Target, the head-to-tail stopper from Nocardia cyriacigeorgica (possibly a single domain of it): MTTTNDIAVGQVRRDDRGRYIQADTIEHGEYGAQVYVTVVAREVGGRITTPGTKSSMTAERFAKIPLVDAAPTPTGPDINEVVIDRNRQAIIIDGTEHLYHVGSSGPRIAQGPADGSALVTVQFYVRTVRGA

Starting design, an 81-residue minibinder: SSSSFSGGTLTFTIKSKKDLDELEKILKKLIKDKKVKKILIIDYINSNKSLFLAEKYDFEQESIIPLPGNKTVKLFIPRKQ

Co-folded model of the target and the binder:
């Protein structure tokens, strides 16, 4: 049995789309309890990635997603997919959304060294740079 | 006021609580037609009502993206059964 009283910060739950969803904070607002979450892992076709997508859901919905002990370890370091959403000014690297790539030209895509691969160049404005 | 619908995407801006009431009216109309594939909310007041409304109409929040100008972009997609 699952109720909103069964939820806690740090819990990881696995939904029917292979996403491992971790509770970051639980906030009570005017319309009820809301859980802010991060997709800490995603399983698609045998690969496990670390999307890092920030989202939220009602406490009632979070409580209904099956609880698991931990998120699985990522399968590998290779970047498999980049999605460019120019309308939202976002770039998604293996399911992980990165805010803002505002530059004069935006993201650029060139043919990569292997068939069907791509070289993606992104410019970011940053406050500081270290290690340079 | 601050709504548009194109290509299955409803884009809606929330600057006050009155905009939340308008959002619900729009959702009721558009969801009957089952044409809404995405809901993009630009939220200047950081209210959680849009989340509760979206889940009421079988949408789930896909992402939250804070942006400059004291606004948050919230993307919702249909909840799959």
């Amino acid at each position: 049995m699952t109720t909103t009283n069964d939820i806690a910060v740090g819990q990881v739950r696995r939904d029917d789309r292979g996403r491992y969803i971790q509770a970051d904070t639980i906030e009570h607002g005017e319309y009820g309890a809301q859980v802010y979450v991060t997709v800490v892992a995603r399983e698609v076709g045998g690969r496990i990635t670390t999307p890092g997508t920030k989202s939220s859901m009602t406490a009632e919905r979070f409580a209904k997603i099956p609880l698991v002990d931990a998120a699985p370890t990522p399968t590998g370091p290779d970047i498999n997919e980049v999605v460019i959403d120019r309308n939202r000014q976002a770039i998604i690297i293996d399911g992980t959304e990165h805010l803002y790539h505002v530059g004069s030209s935006g993201p650029r895509i060139a043919q990569g060294p292997a068939d069907g691969s791509a070289l993606v160049t992104v410019q970011f404005y940053v406050r500081t740079v270290r290690g340079a | 006021s601050s709504s548009s619908f194109s290509g299955g995407t409803l884009t809606f801006t929330i600057k006050s609580k009155k905009d939340l009431d308008e959002l619900e009216k729009i959702l009721k109309k558009l969801i009957k037609d089952k044409k809404v594939k995405k809901i993009l909310i630009i939220d200047y007041i950081n209210s959680n009502k849009s989340l509760f409304l979206a889940e009421k109409y079988d949408f789930e929040q896909e992402s939250i993206i804070p942006l400059p100008g004291n606004k948050t972009v919230k993307l919702f997609i249909p909840r799959k059964q």

The site centers on the target strand running from T53 to T58. Around it lie the target's Y31 and G32 in a loop, Q34 and Y36 on another strand, and a basic patch formed by R17, R19 and R61. The binder's second helix presents N48, K49, L51, F52 and E55, while its fourth strand runs along the target strand and offers E60 and E62 to the arginines. All structures and outcomes here are computed, not measured. Each variant is built on the working design, the best so far, and compared with it.

E62R/I77V/R79A likely leaves complex formation about where it was. Reversing the charge at binder position 62 removes its salt bridges to target R17 and R19, and V77 no longer brushes R17. Meanwhile, A79 takes a positive charge away from target R61 and makes a backbone hydrogen bond to R17. Losses and gains may cancel, and the starting sequence remains the working design.

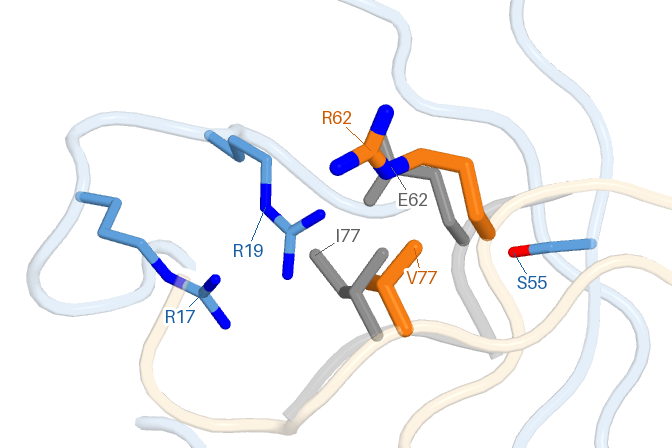
E62R and I77V near target R17, R19 and S55, with old side chains in gray, new ones in orange and target residues in blue. Each close-up shows one of several predicted models, with close polar atoms joined by dashes; the text follows the consensus of the predictions, so the two can differ.

K49R is predicted to be an affinity-neutral edit. Arginine packs against target Y31 as lysine does, with a similarly long, positively charged side chain. Next door, binder N48 trades its contact with Y31 for a hydrogen bond to target Q34. The edit is not kept.

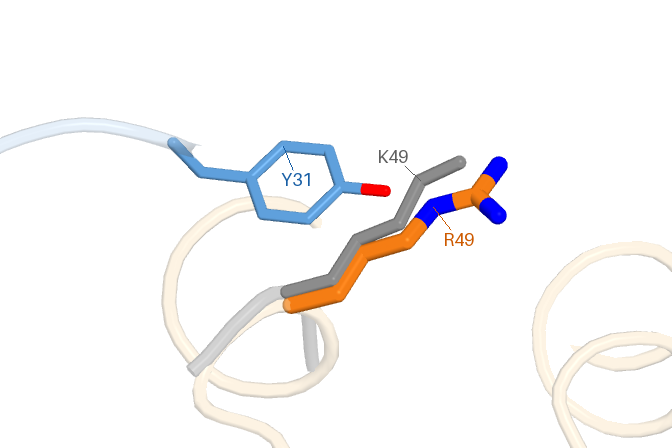
K49R beside target Y31.

The model says K49M weakens the interface. Methionine still lies against target Y31, but binder E62 loses its salt bridges and binder Q61 its backbone hydrogen bond to target S55. Since lysine and arginine fare alike, a charged tip may suit this position better than a purely greasy one. K49 stays.

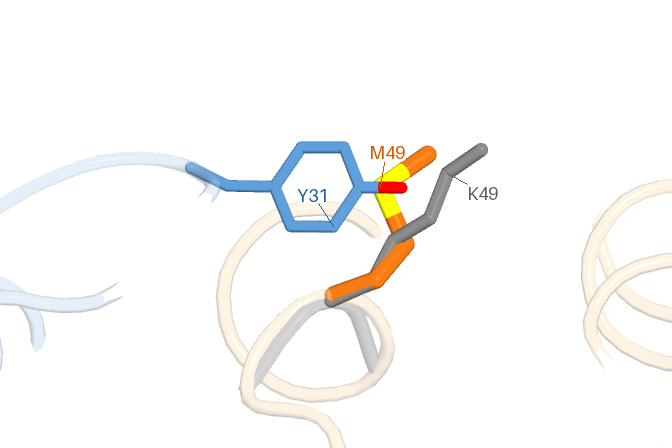
K49M beside target Y31.

After N48A, predicted affinity for the target improves. The asparagine packs on target Y31 and hydrogen-bonds to the backbone of G32, whereas alanine only grazes Q34, and binder E60 also lets go of target R19. The contacts therefore do not explain the gain. Alanine favors helices more than asparagine does, so it may steady the binder's second helix. N48A joins the working design.

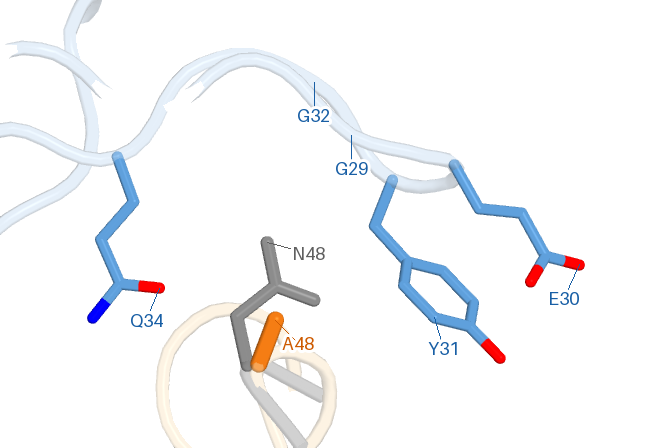
N48A near target Y31, G32 and Q34.

Built on that design, F52G/S63E/R79Q is predicted to be a much weaker binder, and no reliable complex emerges. Binder F52 normally covers target Y31, G32 and T58, while S63 and R79 touch the target only lightly. Replacing the ring with glycine, which also loosens helices, is a plausible cause, but the edits cannot be separated. None is kept.

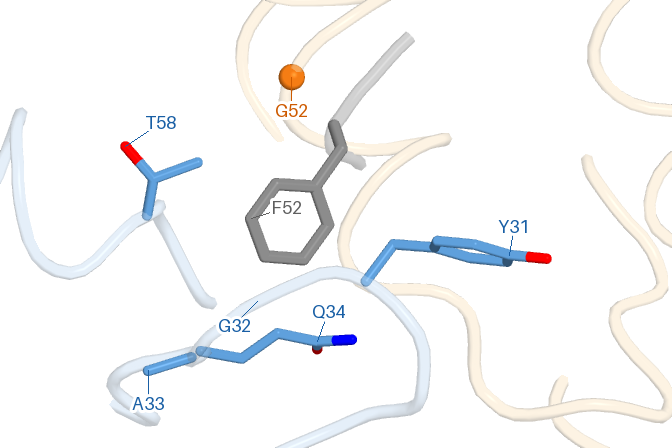
F52G with target Y31, G32, Q34 and T58.

With L51G/E60Q/S63Q, the expected result is far looser binding, again without a dependable pose. Glycine removes the leucine that sits among target Q34, S56, M57 and T58. Glutamine at binder position 60 gives up the charge that pairs with target R17 and R61. Either loss could matter, as could the larger side chain at 63, and the variant is dropped.

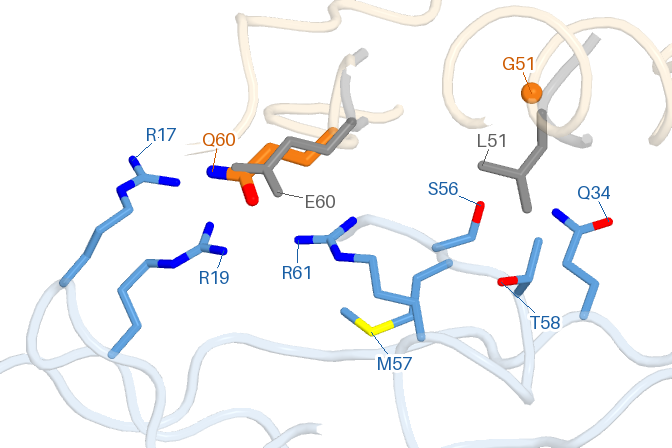
L51G and E60Q, laid onto the earlier design's pose, with target R17, Q34, M57, T58 and R61.

I77W likely disfavors complex formation severely, leaving the model unable to place the binder with confidence. The isoleucine, on the binder's fifth strand, only skims target R17, so there is little contact to lose. Tryptophan may be too bulky for the binder's fold or for the space beside that arginine. I77 stays.

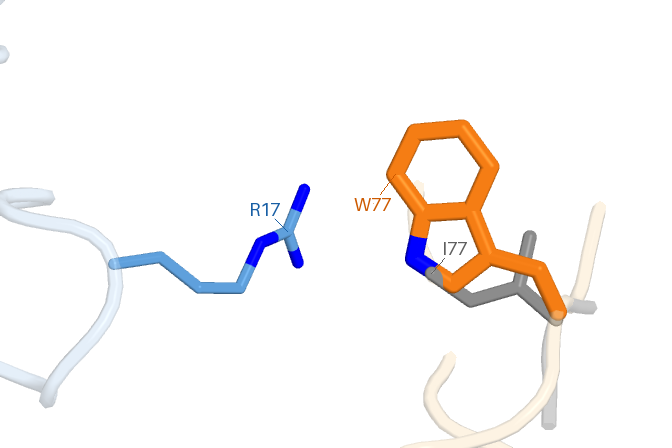
I77W, laid onto the earlier design's pose, near target R17.

R79W is an affinity-reducing edit in the prediction. Where the binder's loop arginine hardly reaches target R61, tryptophan packs on R61 and I65 and makes a backbone hydrogen bond to R17. The charge network rearranges too: binder D58 pairs with R61, E60 moves from R61 to R19, and E62 loses R17 and R19. The new packing seemingly does not pay for that disturbance, and the variant is set aside.

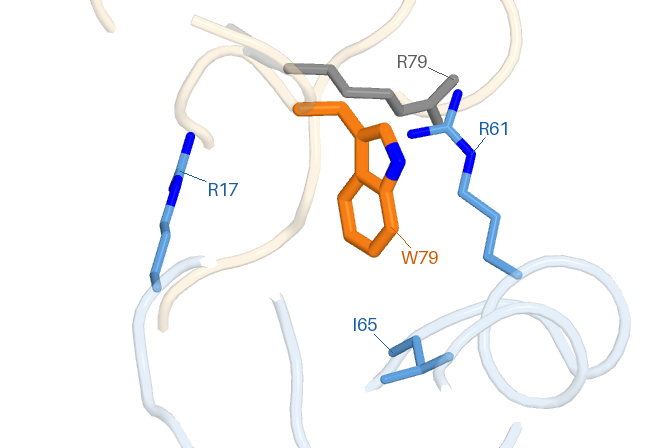
R79W with target R17, R61 and I65.

According to the model, L51V/Q61N/E62V weakens the interface. Valine at binder position 51 keeps target Q34 and M57 but loses S56 and T58. Asparagine at 61 still reaches the backbone of target S56 but loses the hydrogen bond to its side chain, and V62 cannot form salt bridges. The pose shifts, and binder F52 comes away from target G32 and T58. Shorter side chains may fit this surface less well, though no single edit can be blamed. None carries forward.

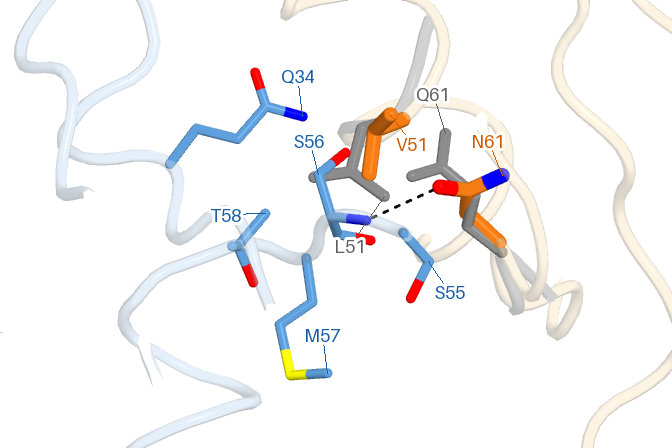
L51V and Q61N, with the old binder laid onto the new pose, against target Q34 and S55 to T58.

After K49R, now on the N48A background, predicted affinity is essentially unchanged. Arginine again reproduces lysine's packing on target Y31, which suggests the two are interchangeable here. The working design keeps K49.

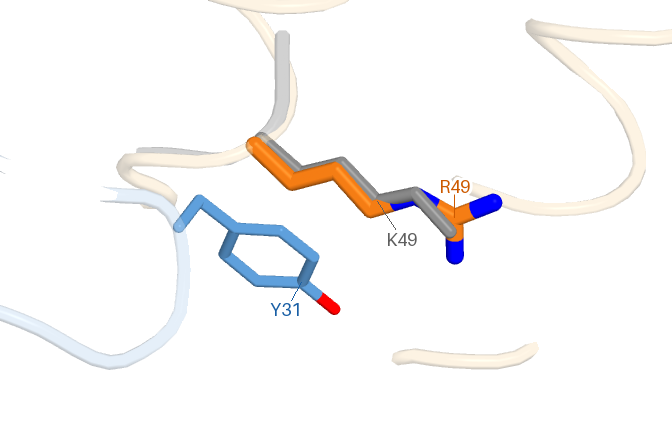
K49R next to target Y31.

The R79K variant is computed to be a far weaker binder than the working design. Lysine loses arginine's slight contact with target R61, and binder E62 loses its salt bridge to target R17. These small differences do not account for so large a drop from a conservative edit. It is not kept.

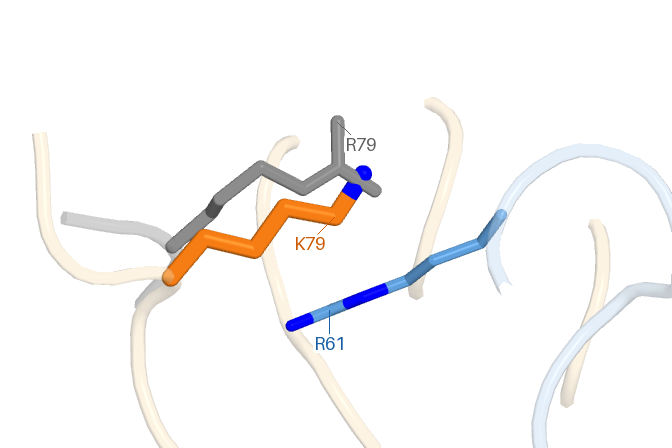
R79K near target R61.

If we introduce I64Y/F76Y/R79W, we can expect tighter binding. Binder Y64 keeps the backbone pairing with target K54 and the packing on Y36 and S55, and now rests on K54 instead of S56. Y76, like the phenylalanine before it, has no lasting target contact. W79 packs on target R61, which gains backbone hydrogen bonds from binder E55 and F59 while losing its salt bridge to binder E60. Because R79W alone is unfavorable, the gain seems to need one or both tyrosines, perhaps an aromatic ring lying along K54. All three edits enter the working design.

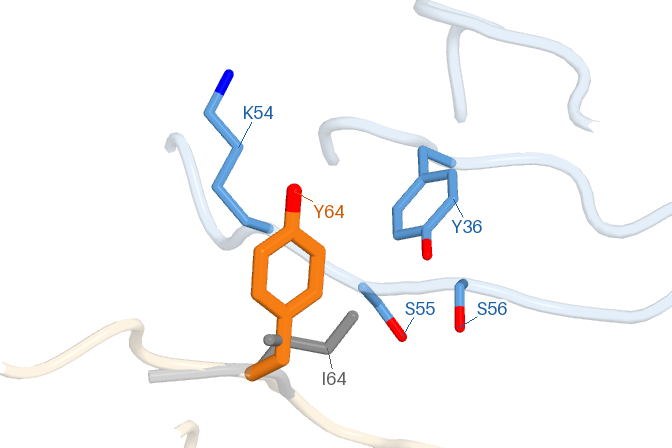
I64Y with target Y36, K54, S55 and S56.

T11I likely disfavors complex formation. This position on the binder's second strand has no stable target contact with either residue. Even so, binder E62 loses its salt bridges and E55 its backbone hydrogen bond to target R61, so any effect is presumably indirect. T11 stays.

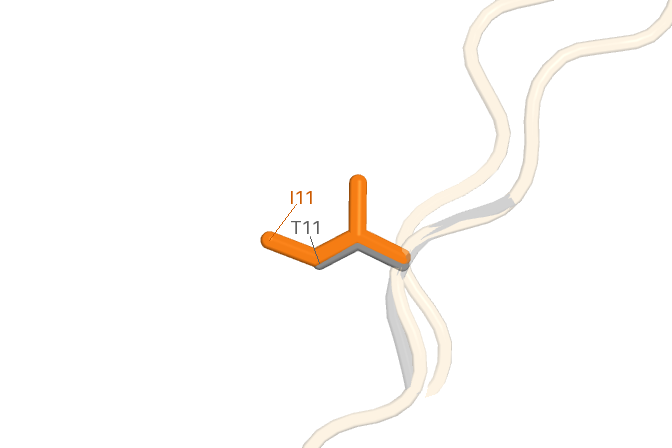
T11I, with no target residue close enough to be drawn.

E55K is modelled as a strongly affinity-reducing edit, with no trustworthy pose. The binder's glutamate hydrogen-bonds to the side chain and backbone of target T58 and forms a salt bridge with R61. Lysine cannot accept those hydrogen bonds and would bring a positive charge up to the arginine, which probably explains the loss. E55 stays.

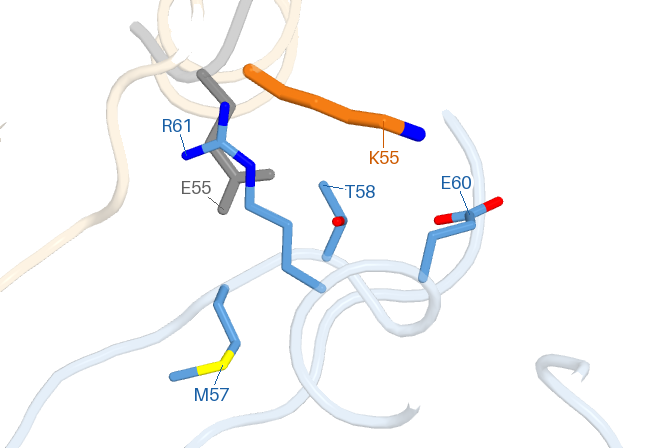
E55K with target M57, T58 and R61.

The model says F52Y greatly weakens the interface. Tyrosine retains the packing on target Y31 but loses G32 and T58, and a new salt bridge from binder D58 to target R61 does not compensate. The only chemical difference is a hydroxyl, which suggests a snug site with no room for a polar tip. F52 stays.

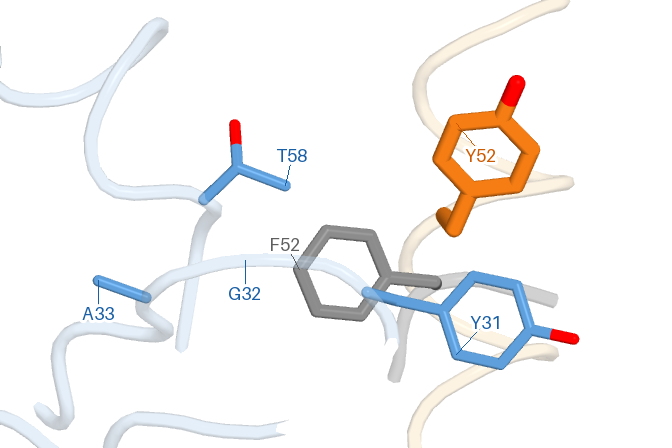
F52Y with target Y31, G32, A33 and T58.

After E55R/D58E/E60L, predicted affinity is sharply reduced, and the binder finds no convincing placement. Arginine replaces the glutamate that holds target T58 and R61, and leucine removes the salt bridge to R17. Binder D58 only grazes R61, and its replacement keeps the charge. Given E55K, the charge reversal could be enough by itself. The variant is dropped.

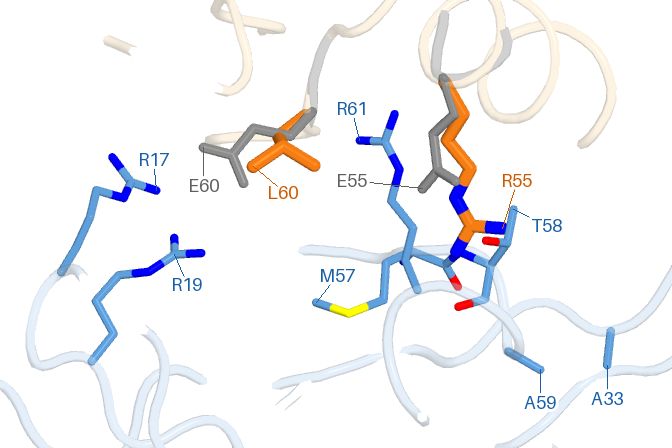
E55R and E60L, laid onto the earlier design's pose, with target R17, R19, T58 and R61.

Set against the working design, S63D is predicted to be much the weaker binder. Aspartate touches target T53, K54 and S55 as lightly as serine does, and neighboring binder E62 loses target R19. The contacts explain little. Aspartate is a poor strand former and adds charge beside E62, so it may unsettle the binder's pairing strand. S63 stays.

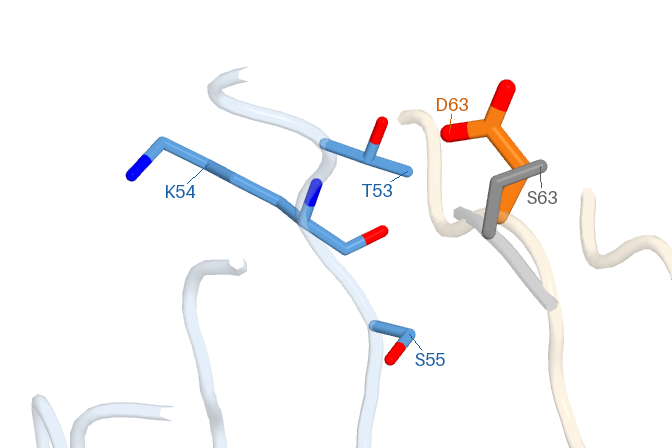
S63D beside target T53, K54 and S55.

With L51K/F52K/Q61L, the forecast is far looser binding and no credible complex. The lysines put charges where the binder's leucine and phenylalanine pack around target T58. Leucine at binder position 61 cannot make glutamine's side-chain hydrogen bonds to target S56. The chemistry looks mismatched at each position, though their shares are unknown. None is kept.

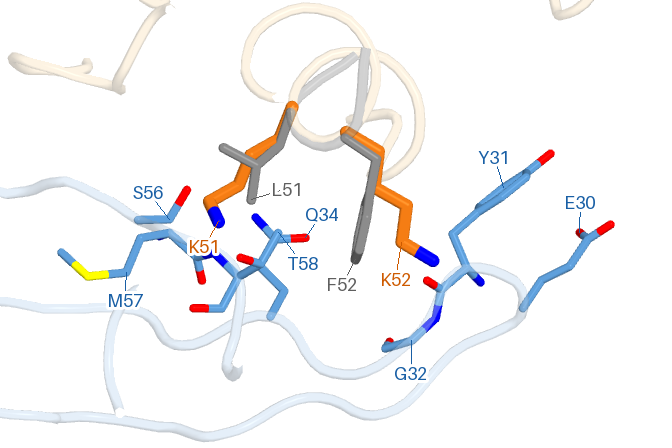
L51K and F52K, laid onto the earlier design's pose, with target Y31, G32, Q34 and S56 to T58.

E55Q likely disfavors complex formation heavily, and the model settles on no reliable pose. Glutamine has glutamate's size and can still hydrogen-bond, but it cannot form the salt bridge with target R61. Together with the lysine and arginine variants, this suggests that the negative charge itself matters. E55 stays.

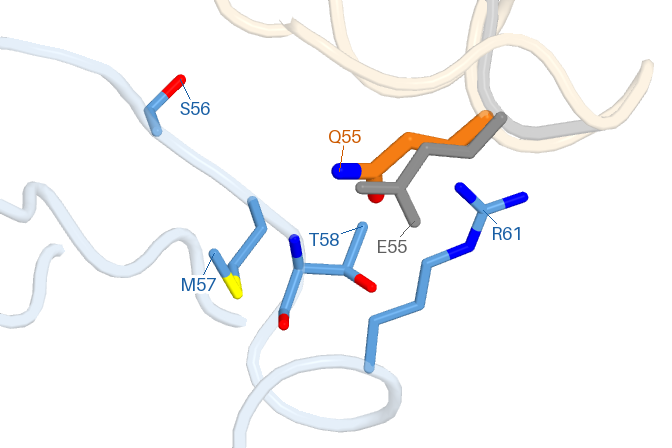
E55Q, laid onto the earlier design's pose, with target M57, T58 and R61.

The best design overall carries N48A/I64Y/F76Y/R79W. It is predicted to bind far better than the starting design, with a confidently modelled interface.

Final sequence: SSSSFSGGTLTFTIKSKKDLDELEKILKKLIKDKKVKKILIIDYINSAKSLFLAEKYDFEQESYIPLPGNKTVKLYIPWKQ

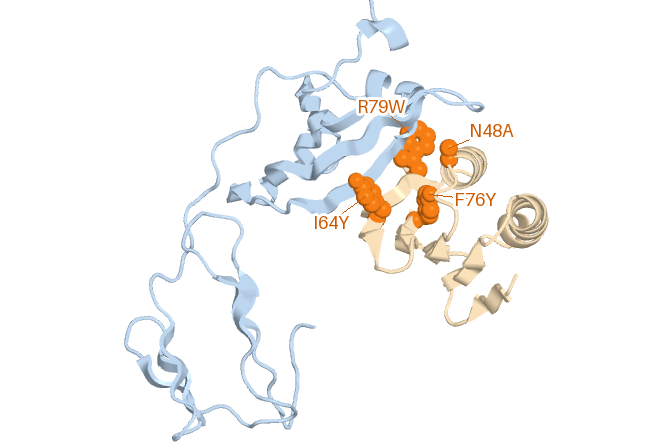
The whole final complex, with the target in pale blue, the binder in pale orange and the side chains that differ from the start as orange spheres.

For this target, the predictions favor a binder helix with a compact hydrophobic patch and an acid beside it. That means F52 against target Y31, G32 and T58, and E55 engaging T58 and R61, with L51 over Q34 and S56 to T58, although L51 is only edited in combination. Alanine suits binder position 48, and lysine or arginine suits 49.

They also favor a binder strand paired with the target's. Q61 hydrogen-bonds to target S55 and S56, serine sits at 63, and Y64 pairs with the backbone of K54 while packing on Y36. Binder E60 and E62 face target R17 and R19, though E62 is replaced without net cost in one combination. W79 on target R61 is favored only in company with Y64 and Y76.

The edits to avoid, by the same predictions, are removing the negative charge at binder position 55, adding a hydroxyl at 52, and shrinking or charging the hydrophobic patch. Methionine at 49, aspartate at 63, tryptophan at 77, lysine at 79 and isoleucine at 11 also fare poorly, so a position with little or no target contact is not necessarily free to change.